# Design review: a helical minibinder for Leprecan-like 1

The starting design was a 65-residue minibinder whose second helix lay across its target, Leprecan-like 1 isoform 2 from Kyanoviridae.

Target sequence, possibly a single domain of the protein: MLNEVYLTDNFLSDDICNWFMSFHQTMFPLYGSEFENRRIINLTELTHVLYNNNLPYDVTDYLKIVQANLTTEVRKYDPKAFPNYIHCTEWTAPIYQPIHTDFDEHVWTSILYLNDNFTGGNTIIEGEKIPPKKGGNTIIEGEKIPPKKGSVITFKGELKHGVEEVTEGNRYTISVWYKNHIGVNKYR

Starting binder: MTPKEEMEELMRQFEEAAKNPNGRRELLELFFAFFFYSQLYPDDEDITEMFEEFRERFYAVFESQ

Predicted structure:
């Protein structure tokens, strides 16, 4: 059977997680945007933000981890996976994300937990497919994936998912959306 | 396709996006794509050279808009 959800513990060390959280705190006032208590840095767009054609070496080294190294892991499941968007996001309580699906072109989504010292904030993944109408079919209940610092969850983009309410603290994540074609998005 | 062939396709897409006065989003997506290949294959001399050529051309186009 085709696996639809993958969990990898200890993908990032504590030091790397801490670096990304400090990076977010430093760079958010300059390059971030806020939406409904989510404080977002678009790492895809940030790669060219230095107007003089240079990237900071420490940013480049850390971007490699979430771009190339994570993609290498995802390509064990889908050799065509190509990273489309990368967000580094702070979630400030109270906040939740309703159940939704990602854009049609996003065939996989990865969520990296940078911390777990908050209350709530489980990732909810519904692994259901609506079966053909016949009396013997059932809908499979979704899975709750608790936060664990340095872990990554990768799931198919067609799966409905969301985030349970963060009731206390700040949740830090890196999200990567994958497509299966190279280059620019044609229909956006 | 080999990684080099994929970067050649990315360069073709860059040439198309560079002609488009409304193509800044595509240019940003292409910068990320070329950067991704440079990080995925850091020891490949051809890929590294292609990324550096792309960077020079990218900023020439991006700064002229």
């Amino acid at each position: 059977m085709l696996n639809e959800v993958y969990l990898t513990d200890n993908f990032l060390s504590d030091d790397i997680c801490n670096w990304f959280m400090s990076f977010h705190q430093t760079m958010f006032p300059l390059y971030g945007s806020e939406f409904e208590n989510r404080r977002i840095i678009n790492l895809t767009e940030l790669t060219h933000v230095l107007y003089n054609n240079n990237l900071p070496y420490d940013v480049t080294d850390y971007l490699k981890i979430v771009q190339a190294n994570l993609t290498t892991e995802v390509r064990k499941y889908d050799p065509k996976a190509f990273p489309n968007y990368i967000h580094c996001t702070e979630w400030t309580a109270p906040i939740y994300q309703p159940i939704h699906t990602d854009f049609d072109e996003h065939v996989w989504t990865s969520i990296l937990y940078l911390n777990d010292n908050f209350t709530g904030g489980n990732t909810i993944i519904e692994g259901e497919k609506i079966p053909p109408k016949k009396g013997g079919n059932t809908i499979i209940e979704g899975e709750k994936i608790p936060p664990k610092k340095g872990s990554v969850i990768t799931f198919k983009g067609e799966l409905k998912h969301g985030v349970e309410e963060v009731t206390e603290g700040n949740r830090y994540t890196i999200s990567v959306w994958y497509k299966n074609h190279i280059g620019v998005n044609k229909y956006r | 396709m080999t990684p080099k062939e994929e970067m050649e396709e990315l360069m073709r897409q860059f040439e198309e996006a560079a002609k488009n006065p409304n193509g800044r989003r595509e240019l940003l997506e292409l910068f990320f794509a070329f950067f991704f290949y440079s990080q995925l294959y850091p020891d490949d001399e051809d890929i590294t050279e292609m990324f550096e050529e792309f960077r020079e051309r990218f900023y020439a186009v991006f700064e002229s808009q």

Phe31, Phe32, Phe35 and Phe36 of binder helix 2 covered a surface formed by target helices and the strand around target Phe82. Binder helix 1 met the target loop carrying Ile182 and Val184, and helix 3 reached target His48. All structures and binding changes described here were computed, not measured.

## 1. Phe31Met and Tyr41Met

Binder Phe31 rested against target Thr47 and His48, while binder Tyr41 grazed target Arg75. Replacing both with methionine was predicted to weaken binding, so the starting design remained the parent sequence. Met31 kept only target His48, which binder Tyr59 now also reached, and Met41 had no lasting partner. Losing either ring could have been responsible.

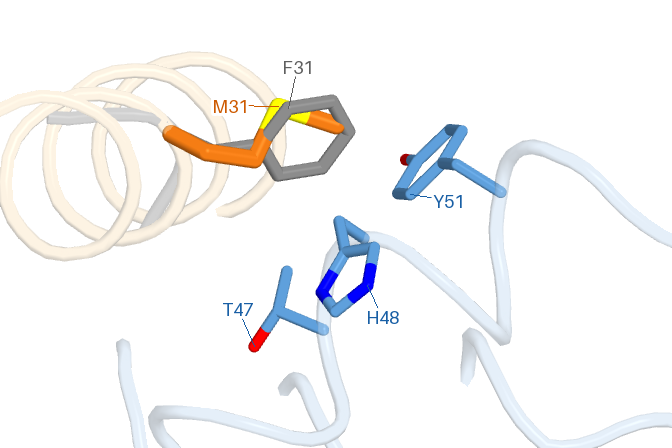
Phe31Met beside target Thr47, His48 and Tyr51, with the old side chain gray, the new one orange and target residues blue. Dashes in these pictures mark polar contacts in a single prediction; the description keeps to bonds found in a majority of the models.

## 2. Phe35His

Binder Phe35 touched target Thr47, Thr60, Leu63 and Gln67. The histidine mutant was predicted to bind more tightly and became the parent sequence. His35 stayed against target Thr47 and Leu63 and formed hydrogen bonds with target Tyr51 and Gln67. This partly polar site probably suited a ring that could both fill space and hydrogen-bond.

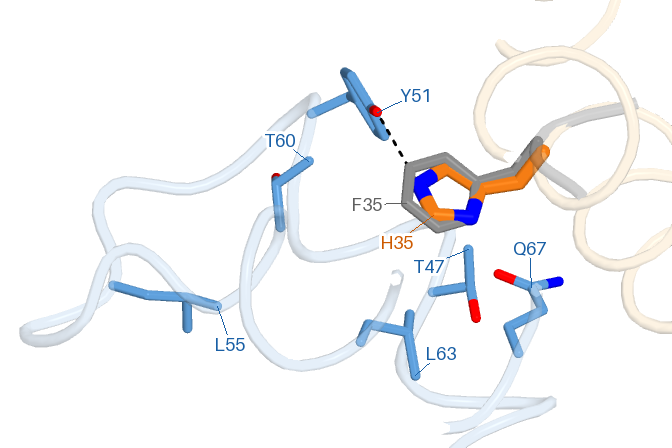
Phe35His among target Thr47, Tyr51, Thr60, Leu63 and Gln67.

## 3. His35Phe and Gln39Phe

Phenylalanine replaced both binder His35, bonded to target Tyr51 and Gln67, and binder Gln39, which lay against target Lys64. The predicted loss was large, and neither replacement was kept. Phe39 met target Lys64 and Ala68, but Phe35 could not make histidine's hydrogen bonds, and binder Phe36 and Leu40 lost contacts. Undoing the earlier gain likely explained part of the result.

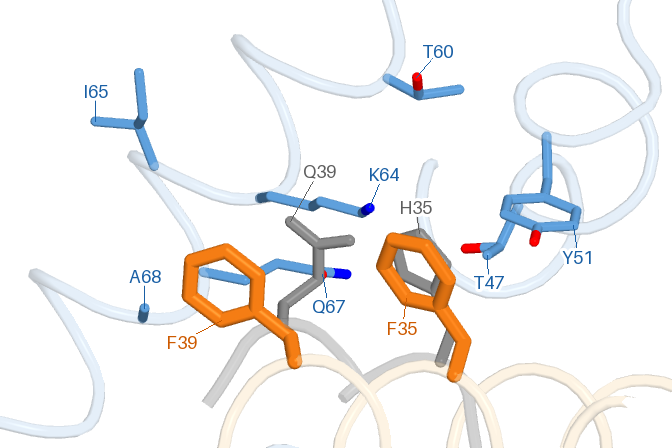
His35Phe and Gln39Phe with target Thr47, Tyr51, Lys64, Gln67 and Ala68.

## 4. Glu29Asp and Phe32Tyr

Binder Glu29 hydrogen-bonded to target Tyr85 and Asn185, and binder Phe32 sat among target Thr44, Gln67, Pro83, Asn84 and Ile86. This mutant was predicted to bind far more weakly and was dropped. It could not be placed reliably on the target. Shorter reach at 29 or a buried hydroxyl at 32 were possible causes.

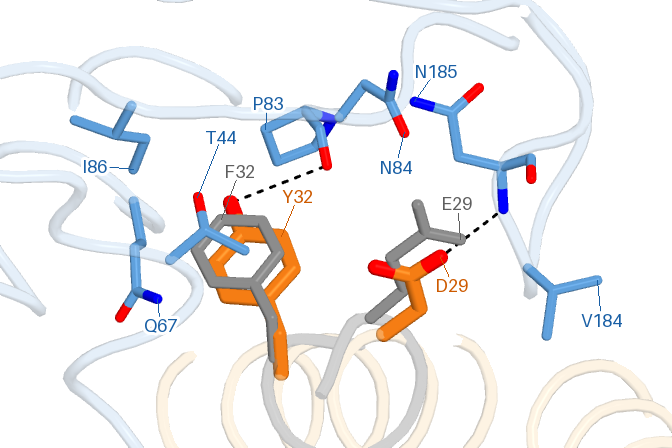
Phe32Tyr and Glu29Asp with target Thr44, Gln67, Pro83, Ile86 and Asn185.

## 5. Phe31Tyr

In the parent sequence, Phe31 contacted target Thr47, His48 and Tyr51. Adding a hydroxyl was predicted to weaken binding, so phenylalanine stayed. Tyr31 lost touch with target Tyr51, as did the hydrogen bond from binder His35. The longer, more polar side chain may have disturbed the fit there.

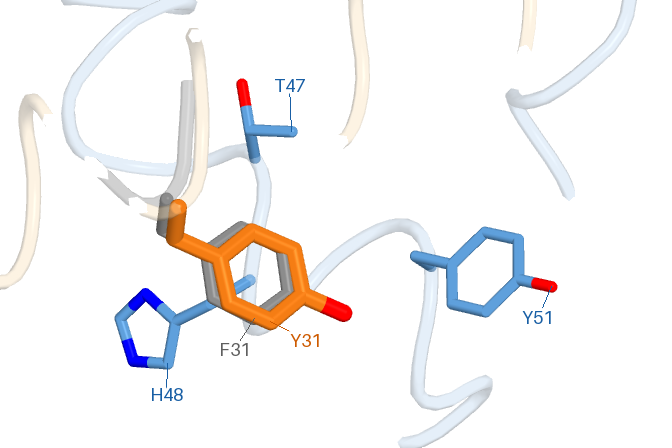
Phe31Tyr next to target Thr47, His48 and Tyr51.

## 6. Phe36Trp

Binder Phe36 was surrounded by target Gln67, Thr71, Arg75, Phe82 and Pro83. Tryptophan brought a large predicted loss and was discarded. No dependable binding arrangement emerged, perhaps because the double ring was too bulky for this central site.

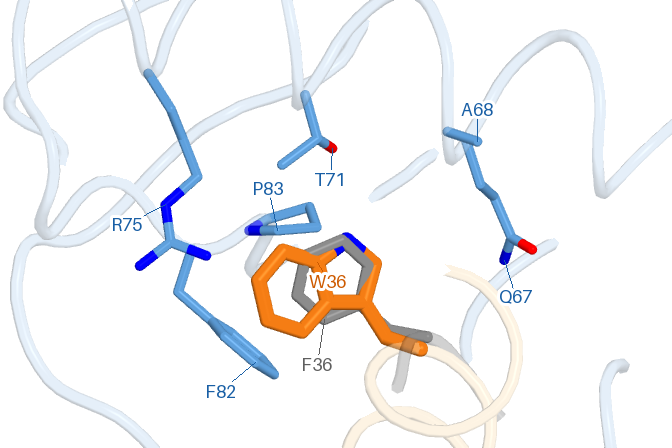
Phe36Trp amid target Gln67, Thr71, Arg75, Phe82 and Pro83.

## 7. Leu28Thr

Binder Leu28 lay against target Glu45 and His48. Threonine left predicted binding about the same, and the parent sequence stood. The shorter side chain reached only target His48, and binder His35 lost its bond to target Tyr51, suggesting that neither this bond nor the target Glu45 contact was essential.

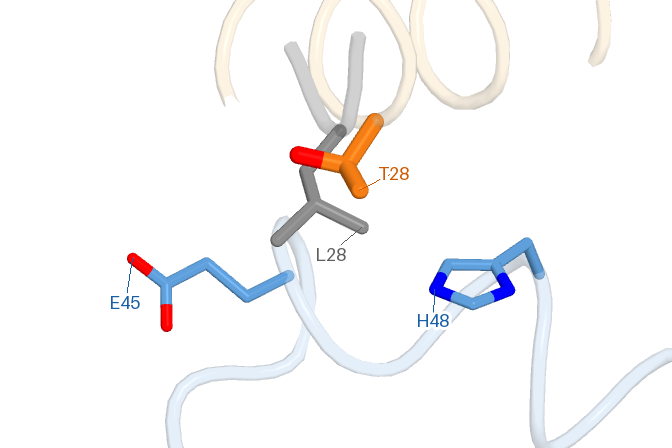
Leu28Thr beside target Glu45 and His48.

## 8. Phe32Tyr and Phe51Tyr

Binder Phe32 occupied the site by target Pro83 and Ile86, while binder Phe51, in helix 3, leaned on target Tyr51. The double tyrosine mutant was predicted to bind more weakly and was set aside. Tyr32 largely stayed in place, but binder residues 51 and 31 both lost steady contact with target Tyr51. Loosening that aromatic cluster was a plausible cause, though neither replacement was tested alone.

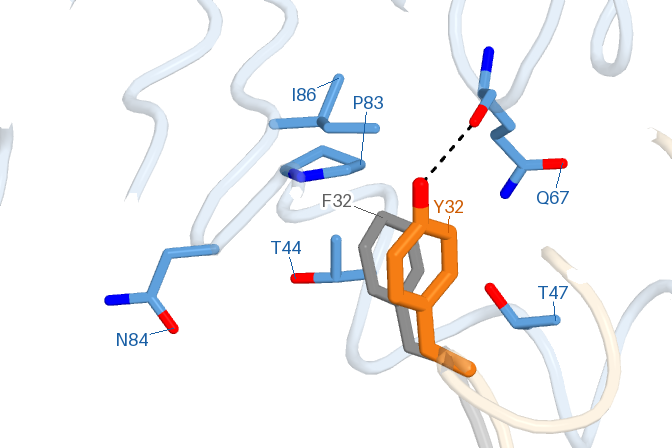
Phe32Tyr among target Thr44, Thr47, Gln67, Pro83, Asn84 and Ile86.

## 9. Arg25Phe and Tyr59Glu

Binder Arg25 skimmed target Tyr85 and Tyr187. Binder Tyr59 touched target His48 and Asn52, hydrogen-bonding to the former's backbone. Predicted binding hardly moved, and the pair was not adopted. Phe25 found target Glu45, and Glu59 hydrogen-bonded to target His48 and Asn52, while binder Leu28 lost its contacts. Gains and losses may have cancelled.

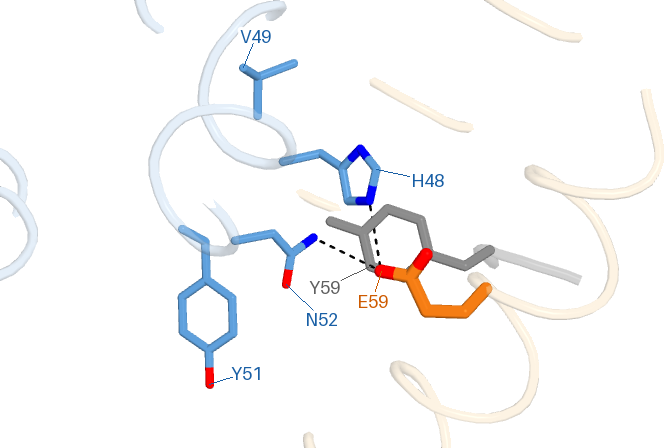
Tyr59Glu with target His48, Val49, Tyr51 and Asn52.

## 10. Phe51Asp

The ring of binder Phe51 lay against target Tyr51. Aspartate was predicted to weaken binding greatly and was rejected. It made no persistent contact, and binder Arg55 also parted from target Tyr51. A short, charged side chain was probably a poor substitute for the nonpolar surface beside that ring.

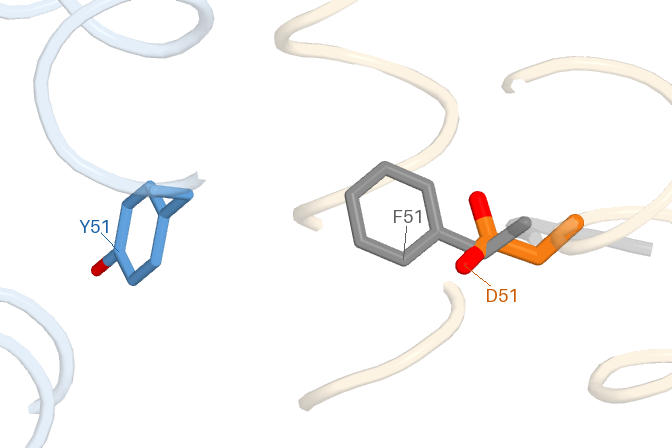
Binder Phe51Asp near target Tyr51.

## 11. Glu6Trp and Arg25Tyr

Binder Glu6, in helix 1, touched target Ile182, while binder Arg25 only brushed target Tyr85 and Tyr187. The two aromatic replacements gave a large predicted loss, leaving the parent sequence unchanged. The mutant's position on the target was too uncertain for contacts to explain why.

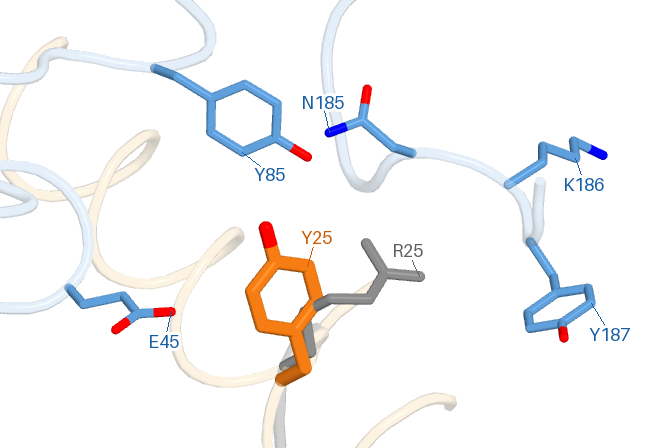
Arg25Tyr, overlaid on the earlier design's pose, with target Glu45, Tyr85, Asn185 and Tyr187.

## 12. Glu26Pro

Binder Glu26, early in helix 2, contacted target Val184. The proline mutant was predicted to bind about as tightly and was not carried forward. Pro26 preserved the contact, so the charge seemed dispensable, and proline is often tolerated near the start of a helix.

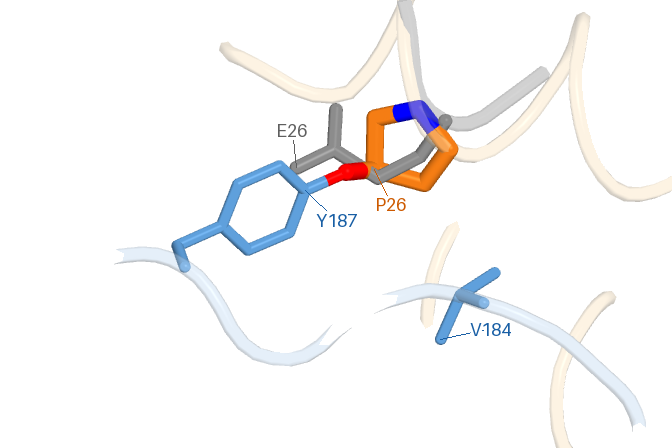
Glu26Pro beside target Val184 and Tyr187.

## 13. Leu28Met and Phe36Ser

Binder Leu28 touched target Glu45 and His48, and binder Phe36 spanned target Gln67, Thr71, Arg75, Phe82 and Pro83. Together the replacements were predicted to strengthen binding, and both entered the parent sequence. Met28 kept leucine's partners, while Ser36 hydrogen-bonded to target Gln67 and touched target Phe82. Binder Leu40 now reached target Thr71 and Phe82, and binder Tyr41 bonded to target Arg75. Less bulk at 36 may have let these neighbors settle closer, although methionine could also have contributed.

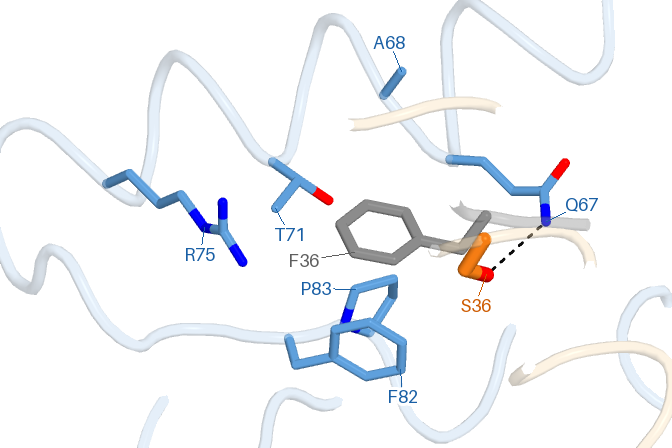
Phe36Ser amid target Gln67, Thr71, Arg75, Phe82 and Pro83.

## 14. Gln13Ile and Phe31Leu

Binder Gln13 hydrogen-bonded to the backbone of target Val184, and binder Phe31 met target Thr47, His48 and Tyr51. The mutant was predicted to bind much more weakly and went no further. Ile13, unable to form that bond, made only glancing contact, and Leu31 fell short of target Tyr51. Either loss could have mattered.

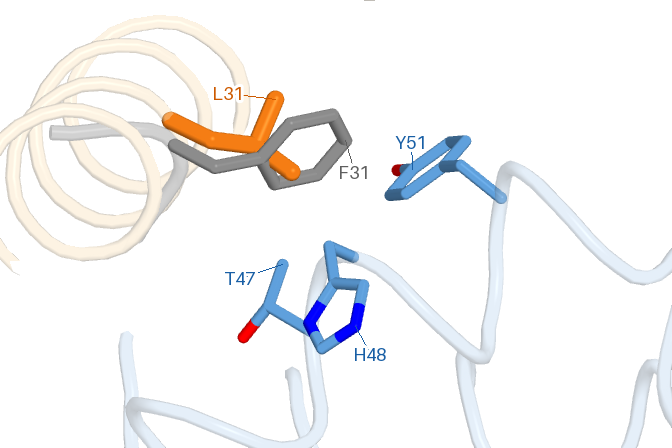
Phe31Leu next to target Thr47, His48 and Tyr51.

## 15. Ser36Val and Arg55Ala

Binder Ser36 engaged target Gln67 and Phe82, while binder Arg55, in helix 3, rested on target Tyr51. A predicted gain made this mutant the parent sequence. Val36 traded the hydrogen bond for close contact with target Gln67, Phe82 and Pro83, and binder His35 regained target Leu63. Ala55 scarcely reached target Tyr51. A compact nonpolar residue plausibly filled the site at 36 without crowding, but its effect was not separated from alanine's.

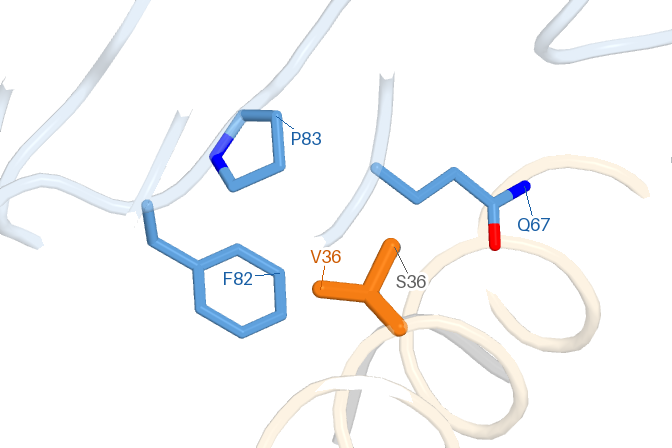
Ser36Val with target Gln67, Phe82 and Pro83.

## 16. Gln39Phe

Binder Gln39 now only skirted target Thr60, Lys64, Gln67 and Ala68. Phenylalanine made little difference to predicted binding, so glutamine stayed. The ring contacted target Thr60, Leu63, Lys64 and Gln67, while binder His35 lost target Leu63, perhaps offsetting any benefit. This hinted that His35Phe drove the loss in mutant 3, although the parent sequences differed.

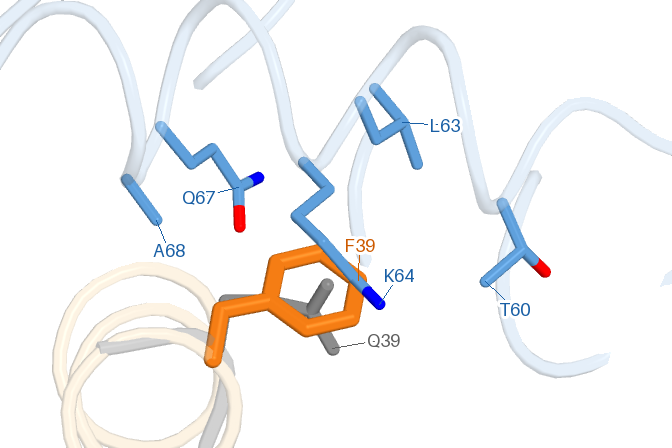
Gln39Phe among target Thr60, Leu63, Lys64, Gln67 and Ala68.

## The final design and what the target favored

Mutant 15 was the best overall. It carried Leu28Met, Phe35His, Phe36Val and Arg55Ala, and was predicted to bind far more tightly than the starting design.

Final binder: MTPKEEMEELMRQFEEAAKNPNGRRELMELFFAFHVYSQLYPDDEDITEMFEEFAERFYAVFESQ

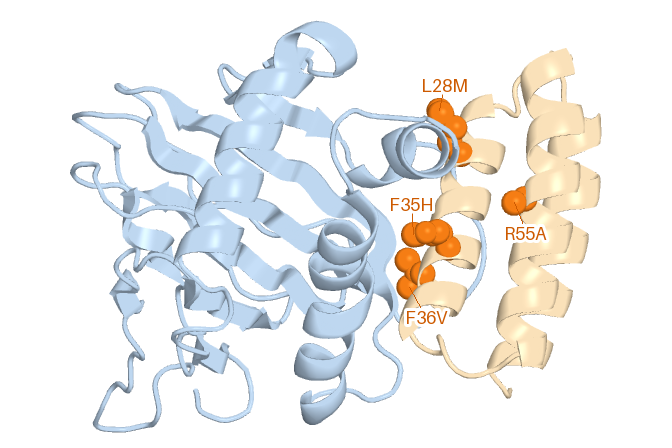
The final complex, with the target pale blue, the binder pale orange and side chains that differ from the start as orange spheres.

The predictions favored an interface carried by binder helix 2: phenylalanine at 31 and probably 32, a hydrogen-bonding histidine at 35 facing target Gln67, and a small residue such as valine at 36, though small residues there were tested only alongside other replacements. They also favored binder Phe51 against target Tyr51. The hydrogen bonds from binder Gln13 and Glu29 to the target loop looked worth preserving, again on evidence from double mutants. Binder positions 26, 28 and 39 tolerated the single replacements tried.

The predictions argued against tryptophan at 36, tyrosine at 31, aspartate at 51, and paired aromatics at 6 and 25. Matching size and polarity to each site appeared to matter more than adding aromatic bulk.